User: The target is a zinc finger DksA/TraR C4-type domain-containing protein from Frankiaceae.

Target sequence: MTSETSALARLTAERADAAAALAALRERFASLLDDSYVNTDDEHDIEGTSIPFEREQVRATLREATTRLAEIDAALARLAAGRFGSCETCGGPIEPGRLDARPWVRSCIGCASRPGRR

Starting nanobody, numbered sequentially along the chain: QVQLVESGGGSVQAGGSLRLSCAASGKTSSIAILGWFRQAPGKEREGVAALILAIDATYYADSVKGRFTVSLDNAKNTVYLQMNSLKPEDTALYYCAAFLKSGSYYEPGYGGFYWGQGTQVTVSA

Folding the sequences together gives this model.
Amino acid sequence: MTSETSALARLTAERADAAAALAALRERFASLLDDSYVNTDDEHDIEGTSIPFEREQVRATLREATTRLAEIDAALARLAAGRFGSCETCGGPIEPGRLDARPWVRSCIGCASRPGRR
Amino acid sequence: QVQLVESGGGSVQAGGSLRLSCAASGKTSSIAILGWFRQAPGKEREGVAALILAIDATYYADSVKGRFTVSLDNAKNTVYLQMNSLKPEDTALYYCAAFLKSGSYYEPGYGGFYWGQGTQVTVSA
């Protein structure tokens, strides 16, 4: 089976999506802070259940987006370093199908499924 | 197809500086990653510094961060490696390398890269 999309093209596209999502989340988080300082909508601010809950949800999503971007950047760094496709644990090759599905993985299936290491 | 020609290697004492140059020619618009690898005797070739052009990012190996700077002159299609505070462990054959937008990533290491001939850098204690 041949993939038409290279890891570089996939990583670049995924990075653009992750960066755009992160920028949008940062803007939304800033908007929620501004609403908190100047918002006079009494029903939501008084109870605090909609604004503080949404703020925490956006913060969690911000952390996820930041982590994903860092994983993609690490994969691009491995490509630039000549280490793309090499398992970080055993040094052997990462399965091509695994890389086709998730070009940011660092370990082969065998090493990724070992119990007790963390 | 691209061609890569390195220059600027030589011998320096520890603490010294060198600047490597690599002129790229041919289908240079197809280059997605352009940078530098090195290989010391008895060691595998390793990435040193590179421009990841598609995302305007740079890569540096941990061992060279803060000492080496990669840069590009687009008009000349020439990538540079400014190497400051050189150490004896920086002694290696330095290769200019280009990874094309269509390059294969199934082969770790050399797969998918075009290489120059290499230029020797020797750092004496």

Model: All structures and binding outcomes here are computed predictions, with no experiment behind them.

User: Is the F99I design predicted to bind the target more weakly than the starting nanobody, our reference, or more strongly?

Model: More weakly, by the prediction. Phe99, in the nanobody's CDR3, rests against Leu8 and Leu79 of the target, and with isoleucine there the complex cannot be placed reliably. Both side chains are hydrophobic, but a shorter, branched one may be unable to span the two leucines as a flat ring does. The reference stays.

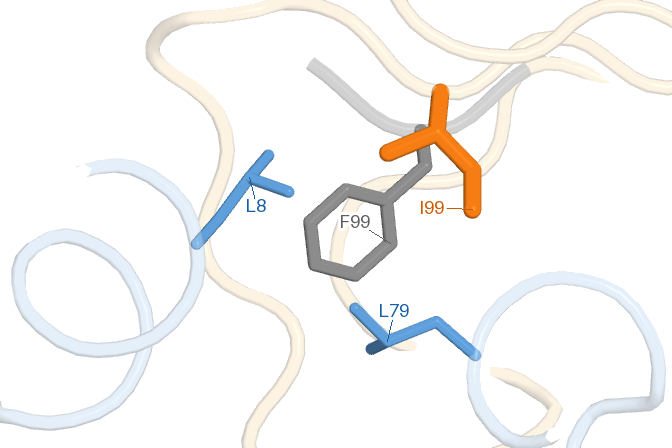
F99I beside target Leu8 and Leu79, with the old side chain gray, the new one orange and target residues blue. Here and below, any dashes link polar atoms that lie close in one sampled model; only those that persist from model to model count as bonds in the text.

User: What do G103A and Y106R together do to binding?

Model: Predicted binding becomes stronger. In CDR3, Gly103 has no consistent contact, while Ala103 grazes the target's Ser6. Tyr106 only brushes target Ser3, whereas Arg106 lies against target Glu4 and forms salt bridges with it and with target Asp100. A long, positive side chain suits these acidic neighbors and plausibly explains the gain, though neither mutation is tested alone. This design becomes the reference.

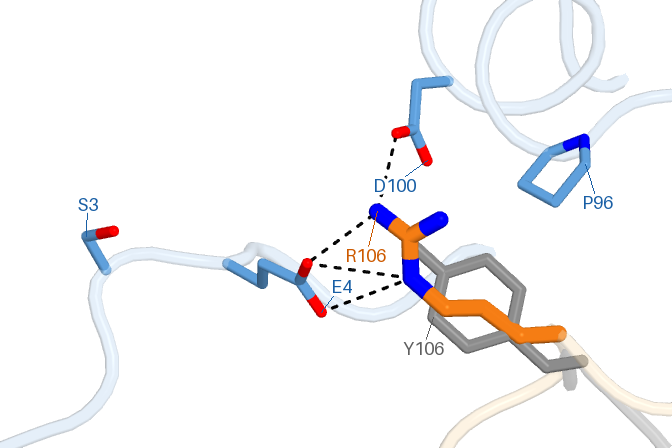
Y106R with target Ser3, Glu4, Pro96 and Asp100.

User: Does adding S102G retain, exceed or fall short of the reference's predicted binding?

Model: It is predicted to exceed it. The contacts don't show why, since serine and glycine at this CDR3 position both just skim the target's Ser6. Glycine may let the loop bend more comfortably. S102G joins G103A and Y106R in the reference.

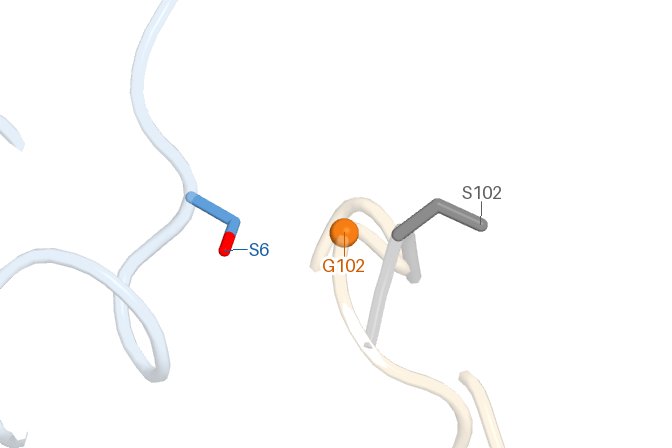
S102G next to target Ser6.

User: What is your verdict on I52T with Y105D: a help, a hindrance or neither?

Model: A major hindrance in the prediction, which yields no dependable binding arrangement. In the reference, Ile52 of CDR2 covers the target's Leu76 and Ala80, and Tyr105 of CDR3 sits against its Phe84, Gly85 and Leu99. Both patches are nonpolar, so smaller polar or charged side chains probably suit them poorly. Either mutation could be responsible, and both are dropped.

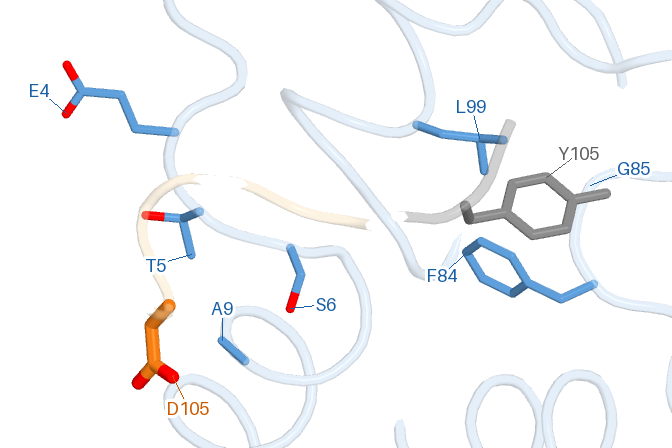
Y105D laid onto the reference pose, with target Glu4, Thr5, Ser6, Ala9, Phe84, Gly85 and Leu99.

User: Is the design with L100G and Y110R an improvement or a regression?

Model: A large predicted regression, with no trustworthy pose. These CDR3 residues hardly meet the target: Leu100 grazes its Leu8, and Tyr110 its Gly82. Such light contacts don't explain the loss, although one or both side chains might support the loop's shape. Neither mutation is kept.

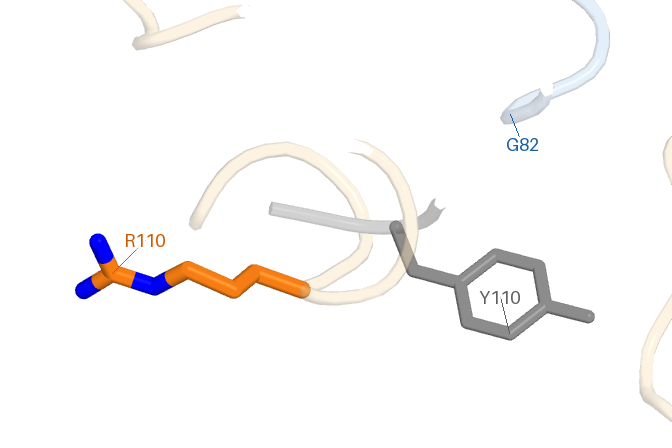
Y110R laid onto the reference pose, near target Gly82.

User: Is F99H with E107R expected to bind more weakly than the reference, or more strongly?

Model: More weakly, according to the model. The nanobody's His99 keeps the contact with target Leu79 but loses the one Phe99 makes with target Leu8. Nearby in CDR3, Glu107 has no lasting contact and Arg107 only brushes target Phe84. The lost packing or the reversed charge could be the cost, and this design cannot separate them. The reference is unchanged.

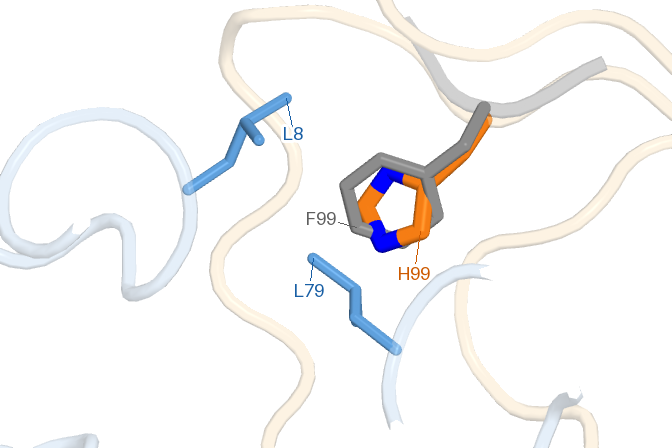
F99H with target Leu8 and Leu79.

User: What consequence do I33V and Y105H have for binding?

Model: Modelled binding becomes much weaker. Ile33 in CDR1 touches the target's Leu79 and Ala80, but valine, a carbon shorter, reaches only Ala80. The nanobody's His105 stays on target Phe84 and hydrogen-bonds to target Asp100, while giving up tyrosine's contacts with target Gly85 and Leu99. Framework Gly47 also gains a backbone hydrogen bond to target Ala81. The new bonds apparently cannot make up for the reduced packing, and the pair is discarded.

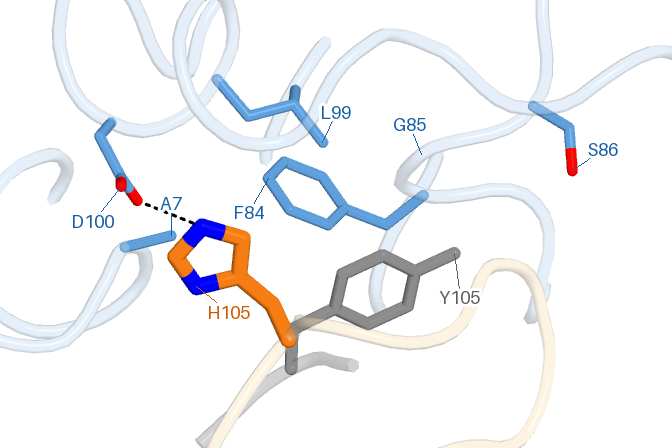
Y105H with target Ala7, Phe84, Gly85, Ser86, Leu99 and Asp100.

User: Does Y59G match, exceed or fall short of the reference?

Model: It is predicted to fall far short, with no convincing complex. Tyr59 in CDR2 lies across Ala77, Ala80 and Ala81 of a target helix. Alanines leave a low, nonpolar surface that a broad ring covers well, and glycine has no side chain to do that job. Tyr59 stays.

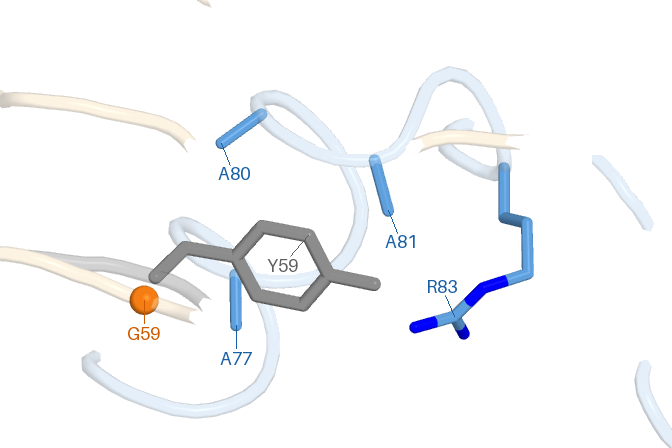
Y59G laid onto the reference pose, with target Ala77, Ala80, Ala81 and Arg83.

User: Are F99I and L100Y together a help, a hindrance or neither?

Model: A serious hindrance to predicted binding, leaving the pose uncertain. The nanobody loses the ring that meets target Leu8 and Leu79, and its Leu100, which only skims target Leu8, becomes bulkier. F99I is already unfavorable alone in the starting design, and tyrosine next door evidently does not rescue it. Both are left out.

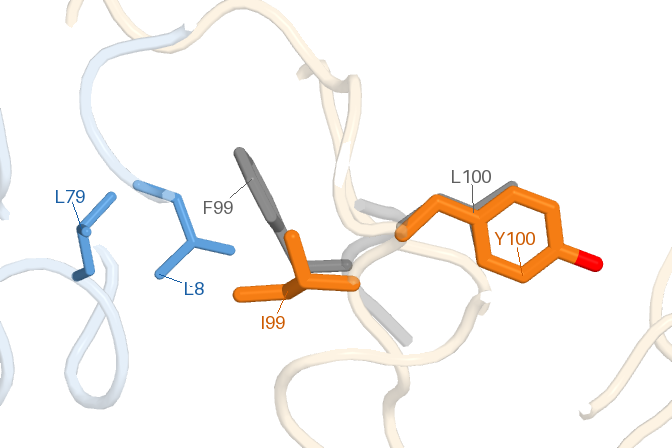
F99I and L100Y with target Leu8 and Leu79.

User: For binding, is Y105K with P108M a step forward or back?

Model: A step back, as modelled. The nanobody's Lys105 finds no stable contact to replace tyrosine's with target Phe84, Gly85 and Leu99. Its Pro108 sits on target Gly85, while Met108 merely grazes target Thr5. The pose shifts, and the nanobody's Phe99 picks up target Glu4 and Thr5. Losing both an aromatic ring and a rigid proline may unseat CDR3, so the reference stands.

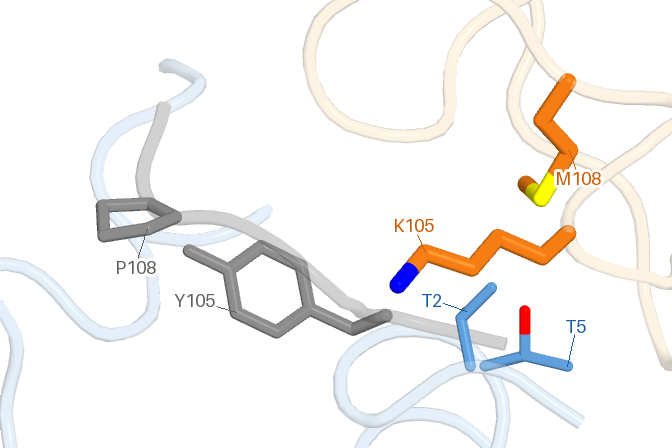
Y105K and P108M near target Thr2 and Thr5, with the old binder laid onto the new pose.

User: Would F99Y make predicted binding weaker or stronger?

Model: Probably neither; the predictions are roughly equal. Tyrosine keeps the nanobody's ring against target Leu8 and Leu79, which suggests that this site tolerates an added hydroxyl. Elsewhere, the nanobody's Ile55 loses contact with target Leu76. With no clear gain, the reference keeps Phe99.

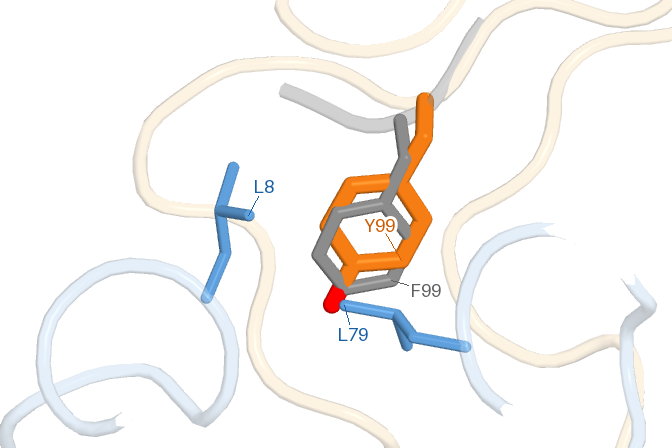
F99Y with target Leu8 and Leu79.

User: What happens to binding with I55Y and Y105M?

Model: It is expected to weaken. In CDR2, Tyr55 preserves isoleucine's contacts with target Arg15 and Leu76 and adds a hydrogen bond to target Asp73. In CDR3, Met105 touches target Leu79 and Phe84 but leaves target Gly85 and Leu99. The nanobody's Gly47 and Gly109 gain backbone hydrogen bonds to target Ala81 and Phe84, respectively, yet its Ile33 and Ile52 both come off target Ala80. That lost packing may outweigh the new bonds. Neither mutation is carried forward.

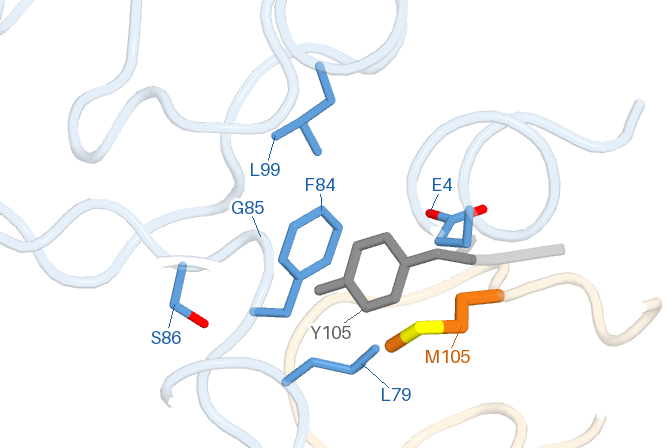
Y105M with target Glu4, Leu79, Phe84, Gly85, Ser86 and Leu99.

User: Does I33T retain the reference's modelled binding, exceed it or fall short?

Model: It falls well short in the prediction, and no reliable pose emerges. Threonine is branched like isoleucine, but it is shorter and brings a hydroxyl to where the nanobody meets target Leu79 and Ala80. This lone mutation suggests that the site needs isoleucine's reach, its nonpolar character or both. Ile33 remains.

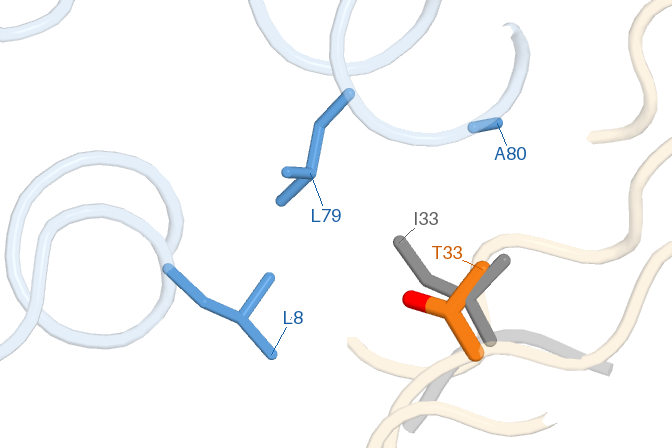
I33T laid onto the reference pose, with target Leu8, Leu79 and Ala80.

User: How do you judge F113M: helpful, harmful or neither?

Model: Very harmful to predicted binding, with no credible arrangement of the complex. Phe113 in CDR3 makes only glancing contact with the target's Leu79, Ala80 and Gly82, too little to account for the result. Its ring may brace the loop in a way flexible methionine cannot. Phe113 is retained.

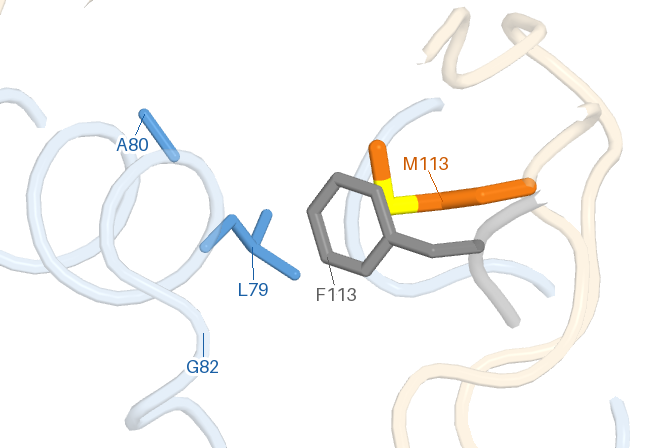
F113M with target Leu79, Ala80 and Gly82.

User: Is I55R with L100M an improvement or a regression over the reference?

Model: A steep regression in the model, which cannot settle on a pose. The nanobody's Ile55 rests on target Arg15 and Leu76, so arginine would bring one positive charge close to another. Repulsion is a reasonable guess, but L100M also alters a CDR3 residue that brushes target Leu8, and the blame cannot be assigned. Both are set aside.

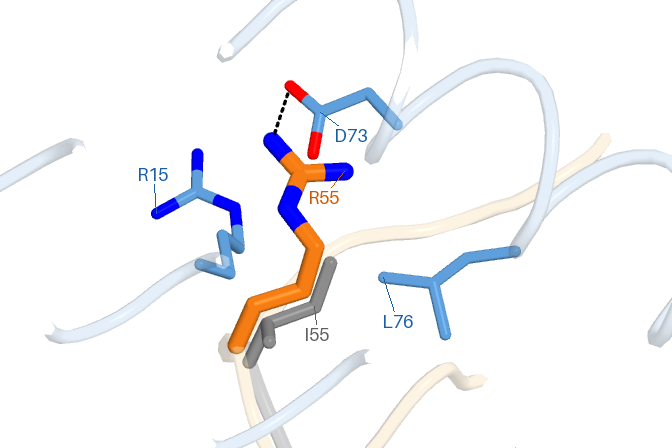
I55R with target Arg15, Asp73 and Leu76.

User: Is I33D with E107Q predicted to bind less tightly or more tightly?

Model: Far less tightly, by the prediction, and without a dependable pose. The nanobody's Asp33 would put a charge against target Leu79 and Ala80, which offer nothing to pair with it. Its Glu107 has no regular target contact for glutamine to disturb. Given the I33T result, I33D is the likelier cause, though it is not isolated. The reference holds.

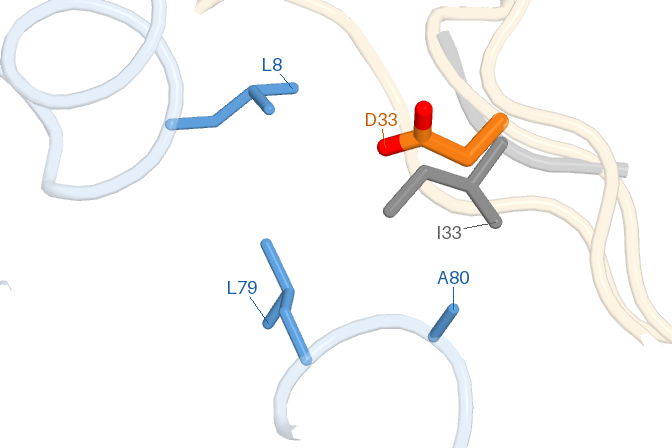
I33D laid onto the reference pose, with target Leu8, Leu79 and Ala80.

User: What effect do Y59R and L100W have on binding?

Model: Computed binding becomes much weaker, with no well-defined complex. A flexible, charged arginine is probably a poor substitute for the nanobody's Tyr59 ring over target Ala77, Ala80 and Ala81, which fits the Y59G result. Tryptophan also adds considerable bulk where the nanobody's Leu100 just grazes target Leu8, so either mutation may contribute. Neither is adopted.

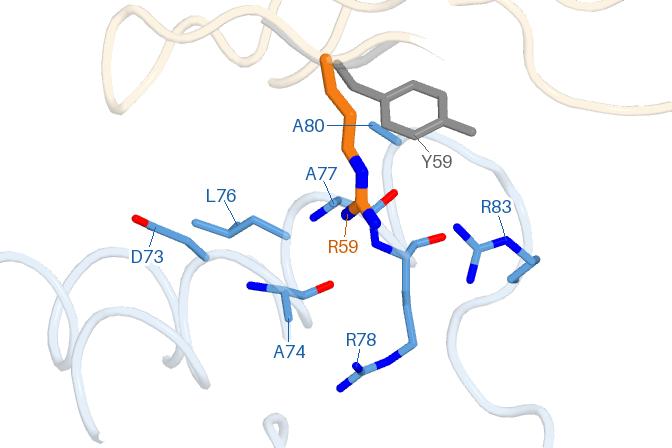
Y59R laid onto the reference pose, with target Asp73, Ala74, Leu76, Ala77, Arg78, Ala80 and Arg83.

User: Does A32G with F99H equal, exceed or fall short of the reference?

Model: It exceeds it in the prediction and becomes the reference. In CDR1, Ala32 presses on target Leu8, while Gly32 only skims it and neighboring Ile33 now reaches it. The nanobody's His99 contacts both target Leu8 and Leu79, as Phe99 does. In CDR3, Lys101 gains a backbone hydrogen bond to target Ser6 and Ser104 a hydrogen bond to target Thr5, though Ile55 in CDR2 loses target Leu76.

Removing the methyl group may let the loops settle differently around the target's N-terminal end. Since F99H fares worse when paired with E107R, its context seems to matter, and neither mutation here can take sole credit.

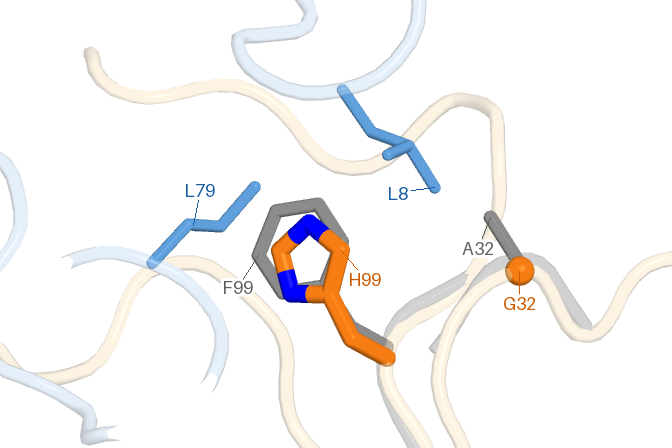
F99H and A32G with target Leu8 and Leu79.

User: Which design is best overall?

Model: The one carrying A32G, F99H, S102G, G103A and Y106R. Its predicted binding is far better than the starting nanobody's, with moderate confidence in the modelled interface.

Final sequence: QVQLVESGGGSVQAGGSLRLSCAASGKTSSIGILGWFRQAPGKEREGVAALILAIDATYYADSVKGRFTVSLDNAKNTVYLQMNSLKPEDTALYYCAAHLKGASYREPGYGGFYWGQGTQVTVSA

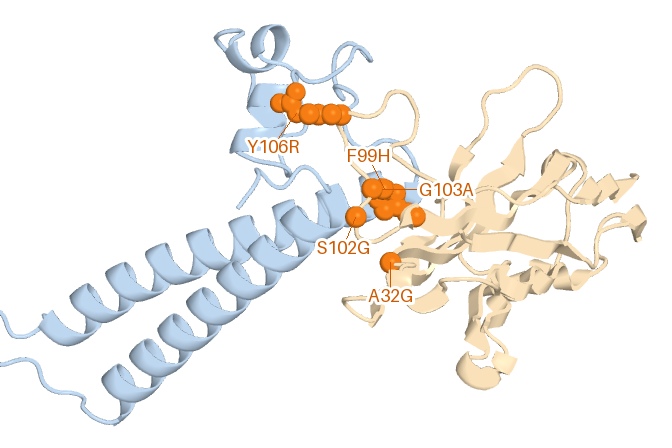
The whole final complex, with the target pale blue, the binder pale orange and side chains that differ from the start as orange spheres.

User: What does this target want from a binder?

Model: The predictions favor nonpolar cover for the target's Leu8 and its helical stretch from Leu76 to Ala81. On the nanobody, that means isoleucine at 33 and 52, tyrosine at 59 over the alanines, and framework Phe37 against target Ala81 and Gly82, with Ile55 meeting target Arg15. Position 99 does best with a ring against target Leu8 and Leu79: phenylalanine, tyrosine or, alongside Gly32, histidine.

In CDR3, they favor glycine at 102, tyrosine at 105 and, in company with Ala103, arginine at 106. In the final model, Tyr105 lies against target Phe84, Leu99 and Thr5 through Ala7, and hydrogen-bonds to target Thr5, Arg10 and Asp100. Arg106 forms a salt bridge with that same aspartate, while the nanobody's Lys101 and Ser104 hydrogen-bond to the target's N-terminal end.

The predictions argue against smaller or charged side chains at nanobody positions 33 and 59, isoleucine at 99, and trading packing for extra hydrogen bonds. Replacing Tyr105 or Leu100 also looks risky, although both are only changed alongside other mutations. Phe113 is best kept too, as even a residue that scarcely meets the target can matter to predicted binding.